Target, a PPC domain-containing protein from Bacillus cereus: MSTQKGNPQEKGRNQDQEPNQNVEEASILTFPAQIKGSLVGDDSLDVYKVTVNEPKNLHIAVQNENKIGMTWVLHHESDLQQYVAYGKEQGDSIIESYQAKPGTYYLYVYKYTNQNGTYQLSVN

Starting nanobody, numbered sequentially along the chain: QVQLVESGGGLVQPGGRLRLSCAASGFTSGLYLYQWYRQSPGTERELVAAILMGDVIADYGDSVKGRFTISRDNAKTTVYLEMNSLKPEDTATYYCSARTSRRSYWGRGTQVTVSS

Here is the predicted structure of the unmutated complex.
């Protein structure tokens, strides 16, 4: 049987809440997260805030539902100029794991094509 | 104040080449995604090329793939679009865009005209 940590629904819902195109507007994630997001028109970037309370191997996967040109990068809040991880393509999935120390991280999901699409984001 | 300034546009004959520059200034935080867009009269704005921070990913629109190259100066926040084998269909205003963790920024554009 899966174990349940506290009730994650009270600590902000795991949703692609628009607008979320910068760190001040980032959607809050709580573990485990499953989020449906979209990148349409000028909305070429979704930003998610990830808080890690104890050392954790973050598993980040984006399912590229429409096979558009997209990816994700992860930054620690202390350095928004350097990624600490980025997604690697495996079929229609864009996946990577990262050994995260406690702290706040920002997850950026980008498209770099004119095509529109939706994705499923999981963070575990 | 954050500014993006495009330069290098001009008039060139078919088959010619141009190099566009996008100089970013006034930034106090990193840039994550640089893009070049273009728009000609009567058309929708078209994504031409994109490069993520560093050299992780570069991608191109189908109409320019193999002819244009996006690159970045590692020591500065300058992004280039090297345009080869230019065609009349490449005539457009070219815009640089930068997306950061905080917001998106746009330049005013530079005109490229390909005509004999």
């Amino acid at each position: 049987m899966s174990t349940q940590k506290g009730n994650p629904q009270e600590k902000g819902r795991n949703q692609d809440q628009e607008p979320n195109q910068n760190v001040e507007e980032a959607s809050i994630l709580t573990f485990p997260a499953q989020i449906k997001g979209s990148l349409v028109g000028d909305d070429s970037l979704d930003v998610y805030k990830v808080t890690v309370n104890e050392p954790k191997n973050l598993h980040i996967a984006v399912q590229n539902e429409n096979k558009i040109g997209m990816t994700w990068v992860l930054h620690h809040e202390s350095d928004l100029q350097q990624y600490v991880a980025y997604g690697k393509e495996q079929g229609d999935s864009i996946i990577e794991s990262y050994q995260a120390k406690p702290g706040t991280y920002y997850l950026y999901v980008y498209k770099y094509t004119n095509q529109n699409g939706t994705y499923q984001l999981s963070v575990n | 104040q954050v500014q993006l300034v495009e330069s290098g546009g001009g008039l060139v004959q078919p088959g010619g080449r141009l190099r566009l520059s996008c100089a970013a200034s006034g930034f106090t935080s990193g840039l994550y995604l640089y893009q070049w867009y273009r728009q000609s009269p009567g058309t929708e704005r078209e994504l031409v090329a994109a490069i993520l921070m560093g050299d992780v990913i570069a991608d191109y629109g189908d109409s320019v793939k193999g002819r244009f190259t996006i690159s970045r100066d590692n020591a500065k926040t300058t992004v280039y679009l090297e345009m080869n084998s230019l065609k009349p269909e490449d005539t457009a205003t070219y815009y640089c865009s930068a997306r950061t963790s905080r917001r998106s920024y746009w330049g005013r554009g530079t005109q490229v005209t390909v005509s004999s």

All structures here are models, and all effects on binding are computed estimates that have not been tested in the laboratory.

## Variant 1

Problem: What does swapping Q to F at position 35, in the binder's CDR1, do?

Solution: Predicted binding is essentially unchanged, so the starting design remains the parent sequence. Q35 only grazes target S44, K111 and Y112. The variant cannot be placed reliably on the target, leaving the new ring's contacts unknown.

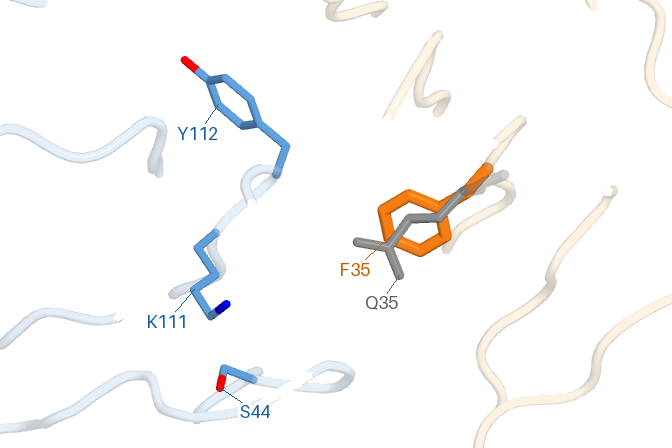
Q to F at position 35 near target S44, K111 and Y112, with the old side chain gray, the new one orange and target residues blue. The close-ups each come from a single predicted structure, whose polar contacts are dashed; the discussion ignores those that don't recur across predictions.

## Variant 2

Problem: How do S to N at position 29, V to T at 56, R to A at 99 and S to H at 101 fare together?

Solution: The variant scores level with the parent sequence, which stays. Originally, S29 brushes target Q81, V56 and S101 rest against target Y86 and Y108, and R99 hydrogen-bonds to target S44. Alanine cannot make that side-chain bond, but the new pose is too uncertain to interpret.

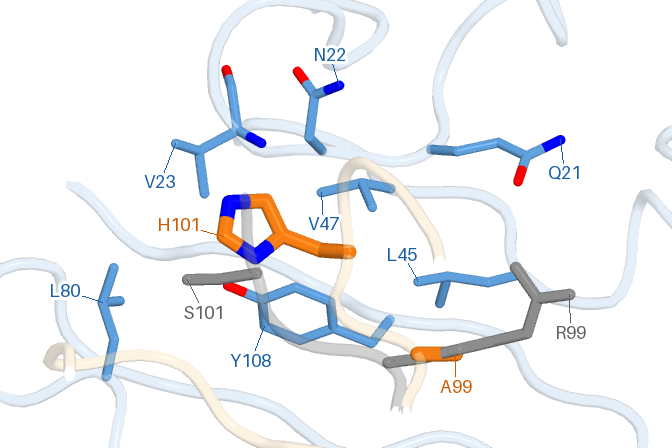
S to H at 101 and R to A at 99, overlaid on the earlier pose near target N22, L45 and Y108.

## Variant 3

Problem: Does L to I at position 31, in CDR1, matter?

Solution: The swap is predicted to impair binding and is dropped. L31 has no consistent target contact and the variant has no dependable pose, so contacts do not explain the loss.

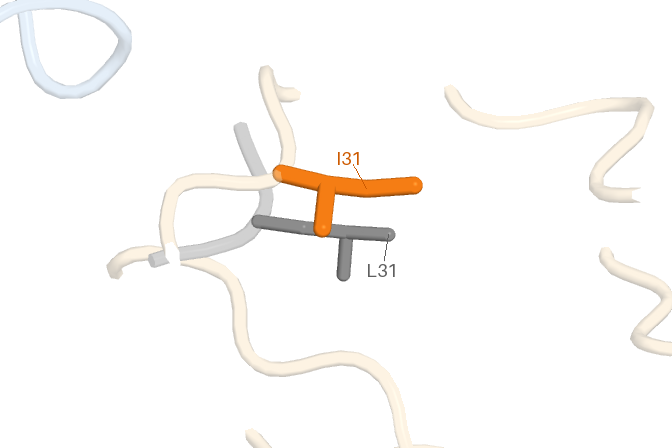
L to I at 31, with no target residue close enough to draw.

## Variant 4

Problem: What follows from Y to T at position 32, L to E at 33, M to T at 53 and S to M at 101?

Solution: This variant ranks lower and is discarded. Y32 lies against target H75 and Y110 and hydrogen-bonds to the target's L80 backbone. L33 also meets target Y110, while M53 grazes target Y83 and S101 meets target Y108. No reliable pose emerges, but trading a ring and a leucine for threonine and an acid plausibly suits this aromatic surface poorly.

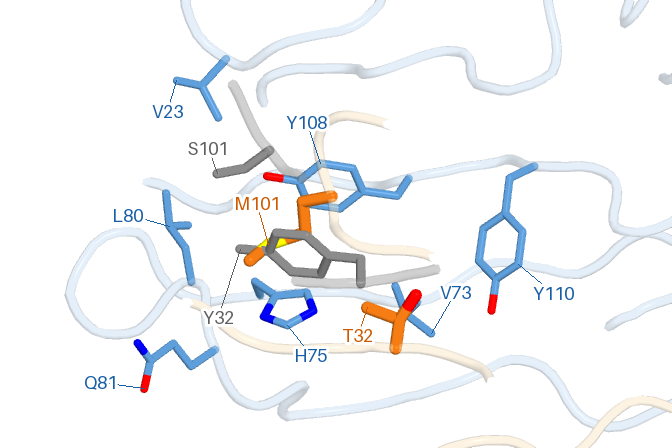
S to M at 101 and Y to T at 32, near target H75, Y108 and Y110.

## Variant 5

Problem: What is the effect of G to L at position 30, L to I at 31, L to S at 52 and V to F at 56?

Solution: The combination is predicted to strengthen binding greatly and becomes the parent sequence. G30 merely brushed target Q81. In a shifted pose, L30 nestles against target H75, Q81, Q82 and Y108, and its backbone hydrogen-bonds to that of target L80. S52 keeps the contact with target Y110 and adds a hydrogen bond, F56 takes over valine's contact with target Y86, and I31 has no regular partner. Filling the space beside position 30 is a plausible source of the gain, though no swap is isolated.

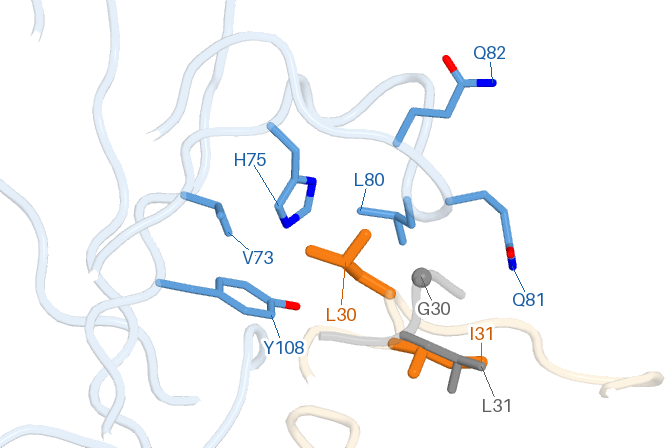
G to L at 30 and L to I at 31 near target H75, L80, Q81 and Y108, with the old binder overlaid on the new pose.

## Variant 6

Problem: How does A to I at position 58, in CDR2, compare?

Solution: It scores below the parent sequence and is not kept. Neither residue touches the target consistently, yet the binder moves. Despite new contacts at Q35 and M53, L30 loses its backbone bond to target L80 and Y32 leaves target Y108. The bulkier side chain may act indirectly, through the loop's shape.

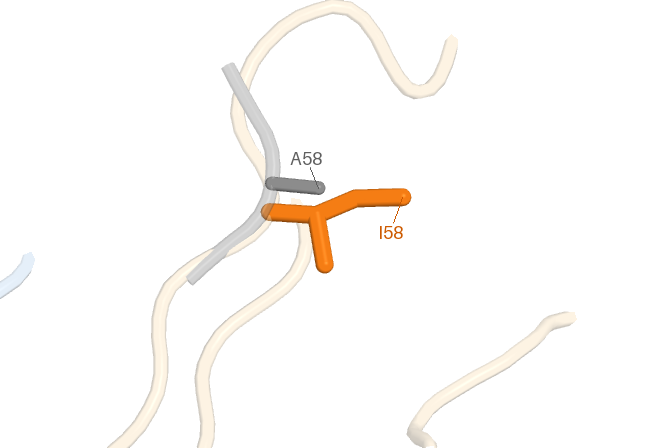
A to I at 58, with no target residue within drawing range.

## Variant 7

Problem: What happens with Y to R at position 32, in CDR1?

Solution: This swap is predicted to weaken binding sharply, so Y32 stays. The tyrosine sits against target L45, Y108 and Y110, whereas the arginine variant finds no convincing pose. A flexible, charged chain is probably a poor substitute for a flat ring among these largely hydrophobic neighbors.

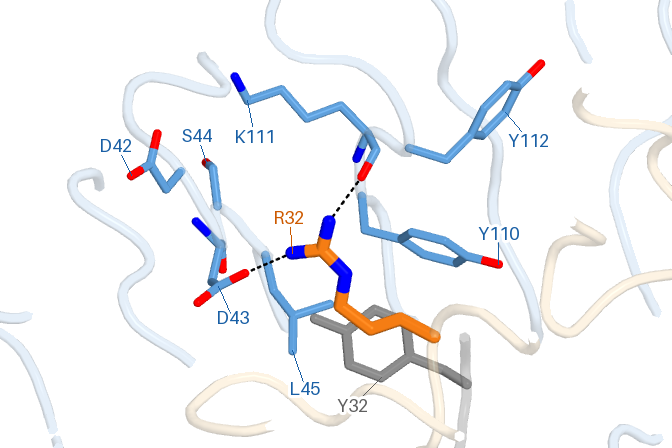
Y to R at 32, near target S44, L45 and Y110.

## Variant 8

Problem: How does CDR2 respond to S to G at position 52, I to P at 57 and D to E at 59?

Solution: The variant ranks higher, and all three swaps enter the parent sequence. G52 gives up serine's hydrogen bond and only skims target Y110, while P57 preserves isoleucine's contact with target Y112. D59 lay against target Y112, but the longer E59 reaches target T113 and hydrogen-bonds to it. As the pose shifts, the S29 backbone bonds to target Q81 and S101 leaves target Y108. Glutamate's reach or a reshaped loop could account for the gain.

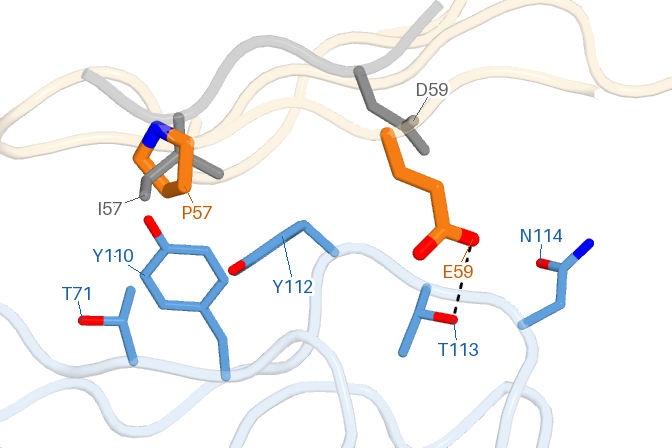
D to E at 59 and I to P at 57, near target Y112 and T113.

## Variant 9

Problem: What comes of G to S at position 52, G to L at 54, D to N at 55 and Y to S at 105?

Solution: These swaps are predicted to impair binding severely and are rejected. S52 regains its bond to target Y110, and L54 presses on target T71, V73, Y83 and Y86, where glycine made only glancing contact. However, N55 lacks aspartate's contact with target Y86, and the shifted binder loses hydrogen bonds from S29, M53 and E59. Position 105 has no steady contact either way. Replacing both glycines may distort CDR2.

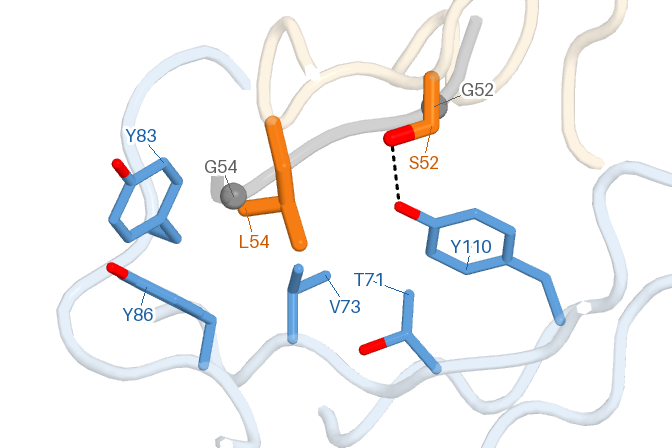
G to L at 54 and G to S at 52, near target V73, Y83, Y86 and Y110.

## Variant 10

Problem: Where do S to R at position 29, L to V at 33, A to D at 58 and T to S at 100 leave the design?

Solution: It ranks lower, so the parent sequence stands. R29 exchanges a backbone bond to target Q81 for a salt bridge with target E24. V33 touches target Y110 as well as Y112, D58 leans on target Y112, and position 100 still has no regular partner. The pose changes, giving Y32 and R99 new hydrogen bonds but separating L30, D55 and E59 from target H75, Y86 and T113, respectively. The gains apparently fail to offset those losses.

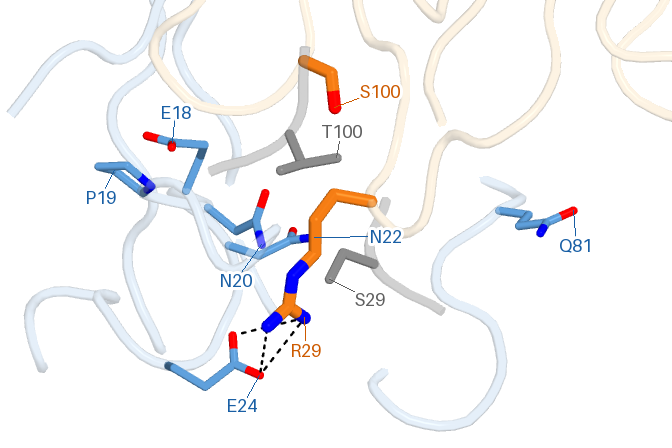
S to R at 29 and T to S at 100, near target N22, E24 and Q81.

## Variant 11

Problem: How do Y to Q at position 32, L to V at 33 and R to Y at 102 perform?

Solution: The variant scores far below the parent sequence and is set aside, with its pose unresolved. It removes the ring resting on target L45 and Y110, shortens the side chain against target Y112, and eliminates the charge paired with target E24. Given variant 7, losing Y32 is the leading suspect.

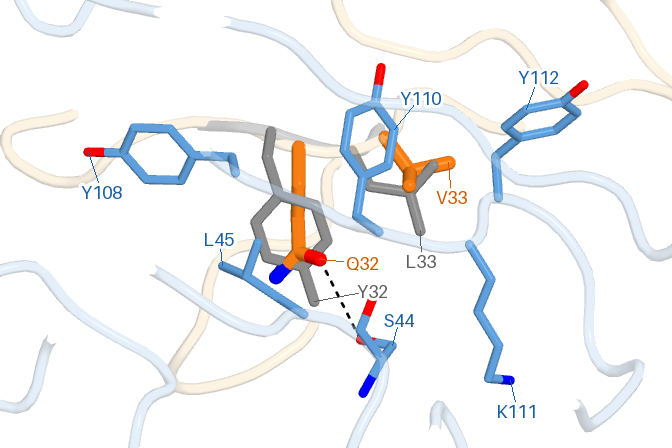
Y to Q at 32 and L to V at 33, near target L45, Y110 and Y112.

## Variant 12

Problem: What does L to F at position 33 do on its own?

Solution: It is predicted to weaken binding substantially, and leucine is retained. L33 meets target Y112, while F33 spreads across target Y110, K111 and Y112. The binder shifts, and although Y32 and Q35 find new partners, L30 leaves target H75 and Y108 and S29 loses its bond to target Q81. The larger ring seems to lever CDR1 out of place.

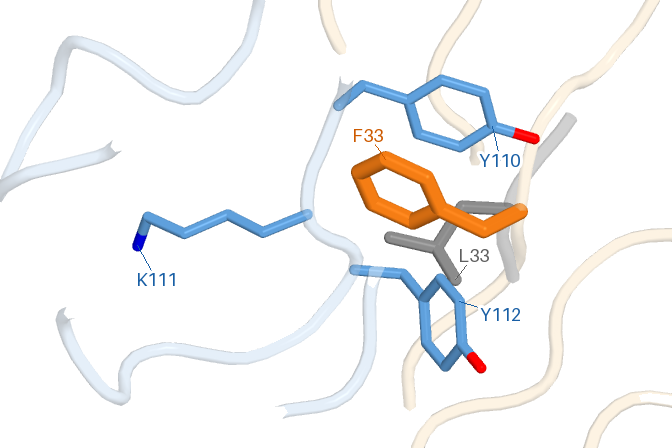
L to F at 33 near target Y110, K111 and Y112, with the old binder overlaid on the new pose.

## Variant 13

Problem: What results from Y to F at position 32, D to G at 55, A to T at 58 and R to S at 102?

Solution: The variant ranks much lower and is not adopted. F32 keeps tyrosine's contacts with target L45 and Y110, but G55 no longer meets target Y86, T58 loses a faint touch on target Y112, and S102 cannot form the salt bridge to target E24. In the altered pose, F56 and P57 gain contacts while S29 and E59 lose hydrogen bonds. Blame cannot be assigned to any one swap.

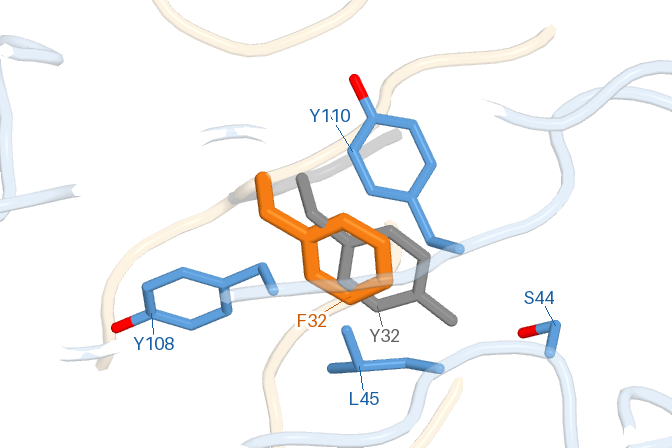
Y to F at 32, near target S44, L45, Y108 and Y110.

## Variant 14

Problem: What is the outcome of L to S at position 30, M to I at 53, E to N at 59 and R to Y at 103?

Solution: The set is predicted to impair binding heavily and is dropped. In the parent sequence, L30 lies against target H75 and Y108, M53 meets target V73 and bonds through its backbone to target Y110, E59 bonds to target T113, and R103 pairs with target D16. No trustworthy pose remains, perhaps because so many attachment points change at once.

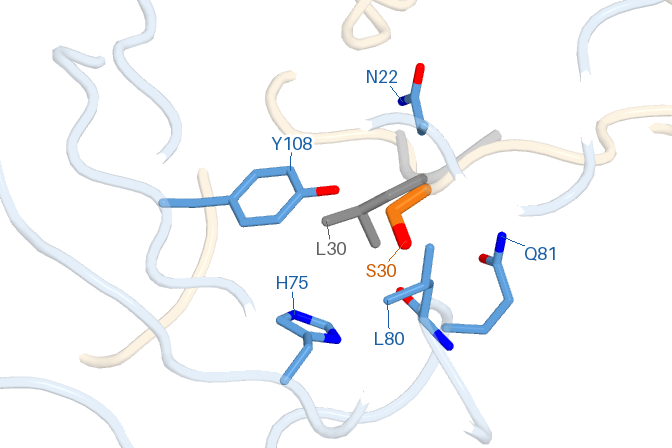
L to S at 30, overlaid on the earlier pose near target H75, L80 and Y108.

## Variant 15

Problem: What does M to A at position 53, in CDR2, change?

Solution: The swap is predicted to improve binding and joins the parent sequence. A53 keeps the backbone bond to target Y110 and rests on target Y83 instead of V73. Y32 gains a hydrogen bond to target S44, S101 returns to target Y108, and F27 replaces S29 in bonding to target Q81. A methyl group may let the neighboring loops settle more comfortably than methionine does.

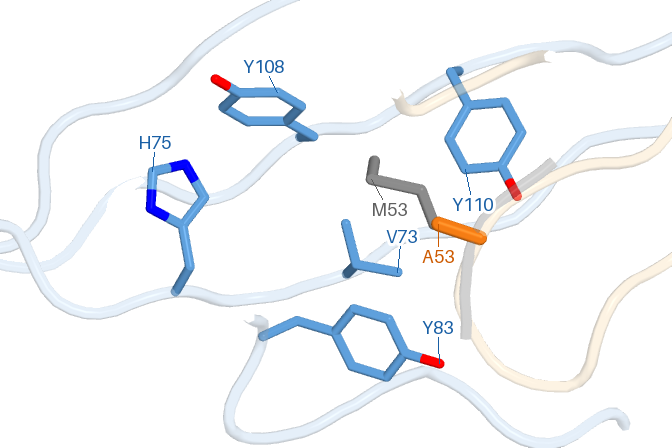
M to A at 53, near target V73, Y83 and Y110.

## Variant 16

Problem: How do L to S at position 30, L to V at 33, D to S at 55 and P to L at 57 work together?

Solution: They score well below the parent sequence, which is kept. S30 adds hydrogen bonds to target H75 and Q81 but lacks leucine's packing against target Y108. V33 adds contact with target Y110. S55 leaves target Y86, and both it and the L57 backbone bond to target E89 and Y112. The shift also detaches G54 from target Y83 and S101 from target Y108. Extra hydrogen bonds, which must compete with water, may not repay the lost packing.

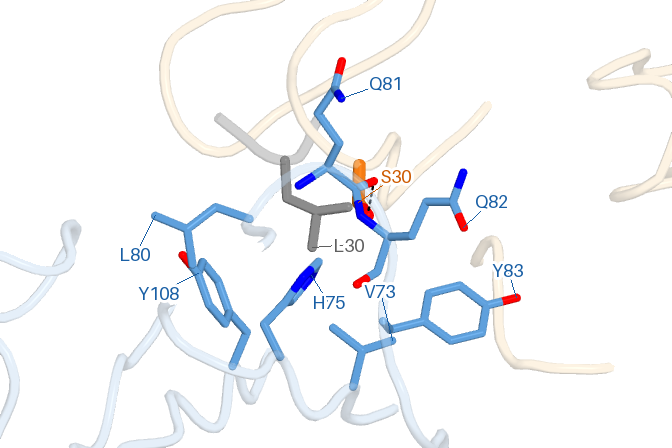
L to S at 30, near target H75, L80, Q81 and Y108.

## Variant 17

Problem: What effect do F to Y at position 27, L to V at 30 and A to R at 58 have?

Solution: The model predicts a large weakening of binding, so none is carried forward. Y27 loses the backbone bond to target Q81. V30 touches target L80 but lacks leucine's backbone bond to it and its contact with target Y108. R58 finds no steady partner. With the pose displaced, Y32 and A53 also lose hydrogen bonds. Valine may be too short, though position 58 also proved sensitive in variant 6.

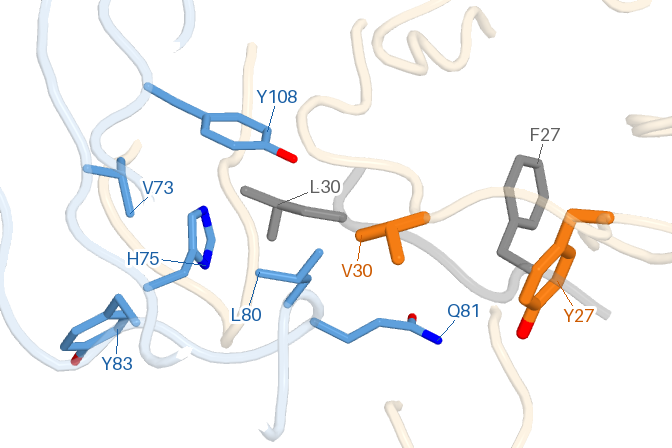
L to V at 30 and F to Y at 27, near target L80, Q81 and Y108.

## Variant 18

Problem: What does R to S at position 102, in CDR3, do alone?

Solution: The variant ranks about even with the parent sequence, which is retained. The salt bridge to target E24 disappears, and S102 only brushes target Q17 and N22. That charge pair apparently contributes little, which suggests that other swaps drove the losses in variants 11 and 13.

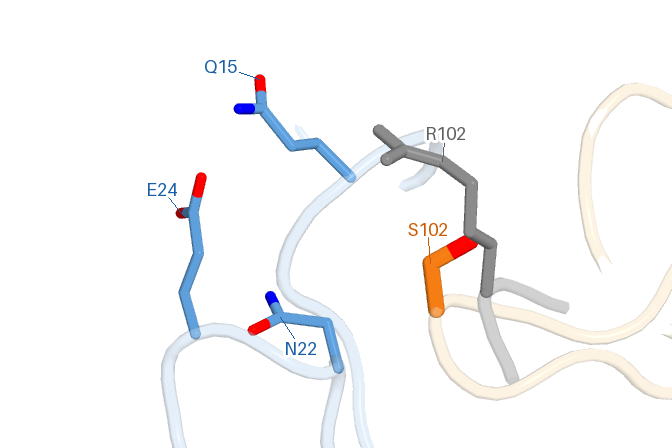
R to S at 102, near target Q15, N22 and E24.

## What this target wants

The best design is variant 15, which combines the swaps of variants 5, 8 and 15, ranks far above the starting nanobody and has a confidently modeled interface: QVQLVESGGGLVQPGGRLRLSCAASGFTSLIYLYQWYRQSPGTERELVAAIGAGDFPAEYGDSVKGRFTISRDNAKTTVYLEMNSLKPEDTATYYCSARTSRRSYWGRGTQVTVSS

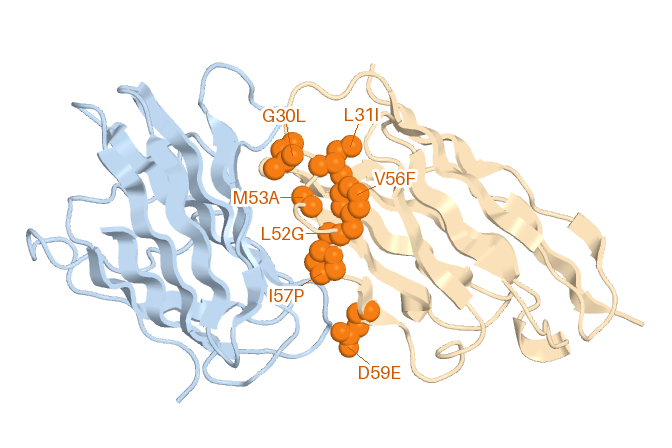
The final complex, with the target pale blue, the binder pale orange and side chains that differ from the start as orange spheres.

The predictions favor a close fit against the target's tyrosine-rich strands. In CDR1, they favor leucine at 30 against target Y108, tyrosine at 32 against target L45, Y108 and Y110, and leucine at 33 against target Y112. Single swaps support the choices at 32 and 33, while the evidence at 30 comes only from combinations.

In CDR2, alanine is favored over methionine at 53, beside target Y83. The best design also has glycines at 52 and 54, D55 against target Y86, and P57 and E59 against target Y112, with E59 reaching T113, though none is tested alone. In CDR3, R99 bonds to target D42 and S44 and S101 meets target N22 and Y108, while the salt bridge from R102 looks dispensable.

The predictions argue against arginine at 32, phenylalanine at 33, isoleucine at 58 and, less directly, shorter side chains at 30. They also caution against adding contacts that pull the binder away from those it already makes.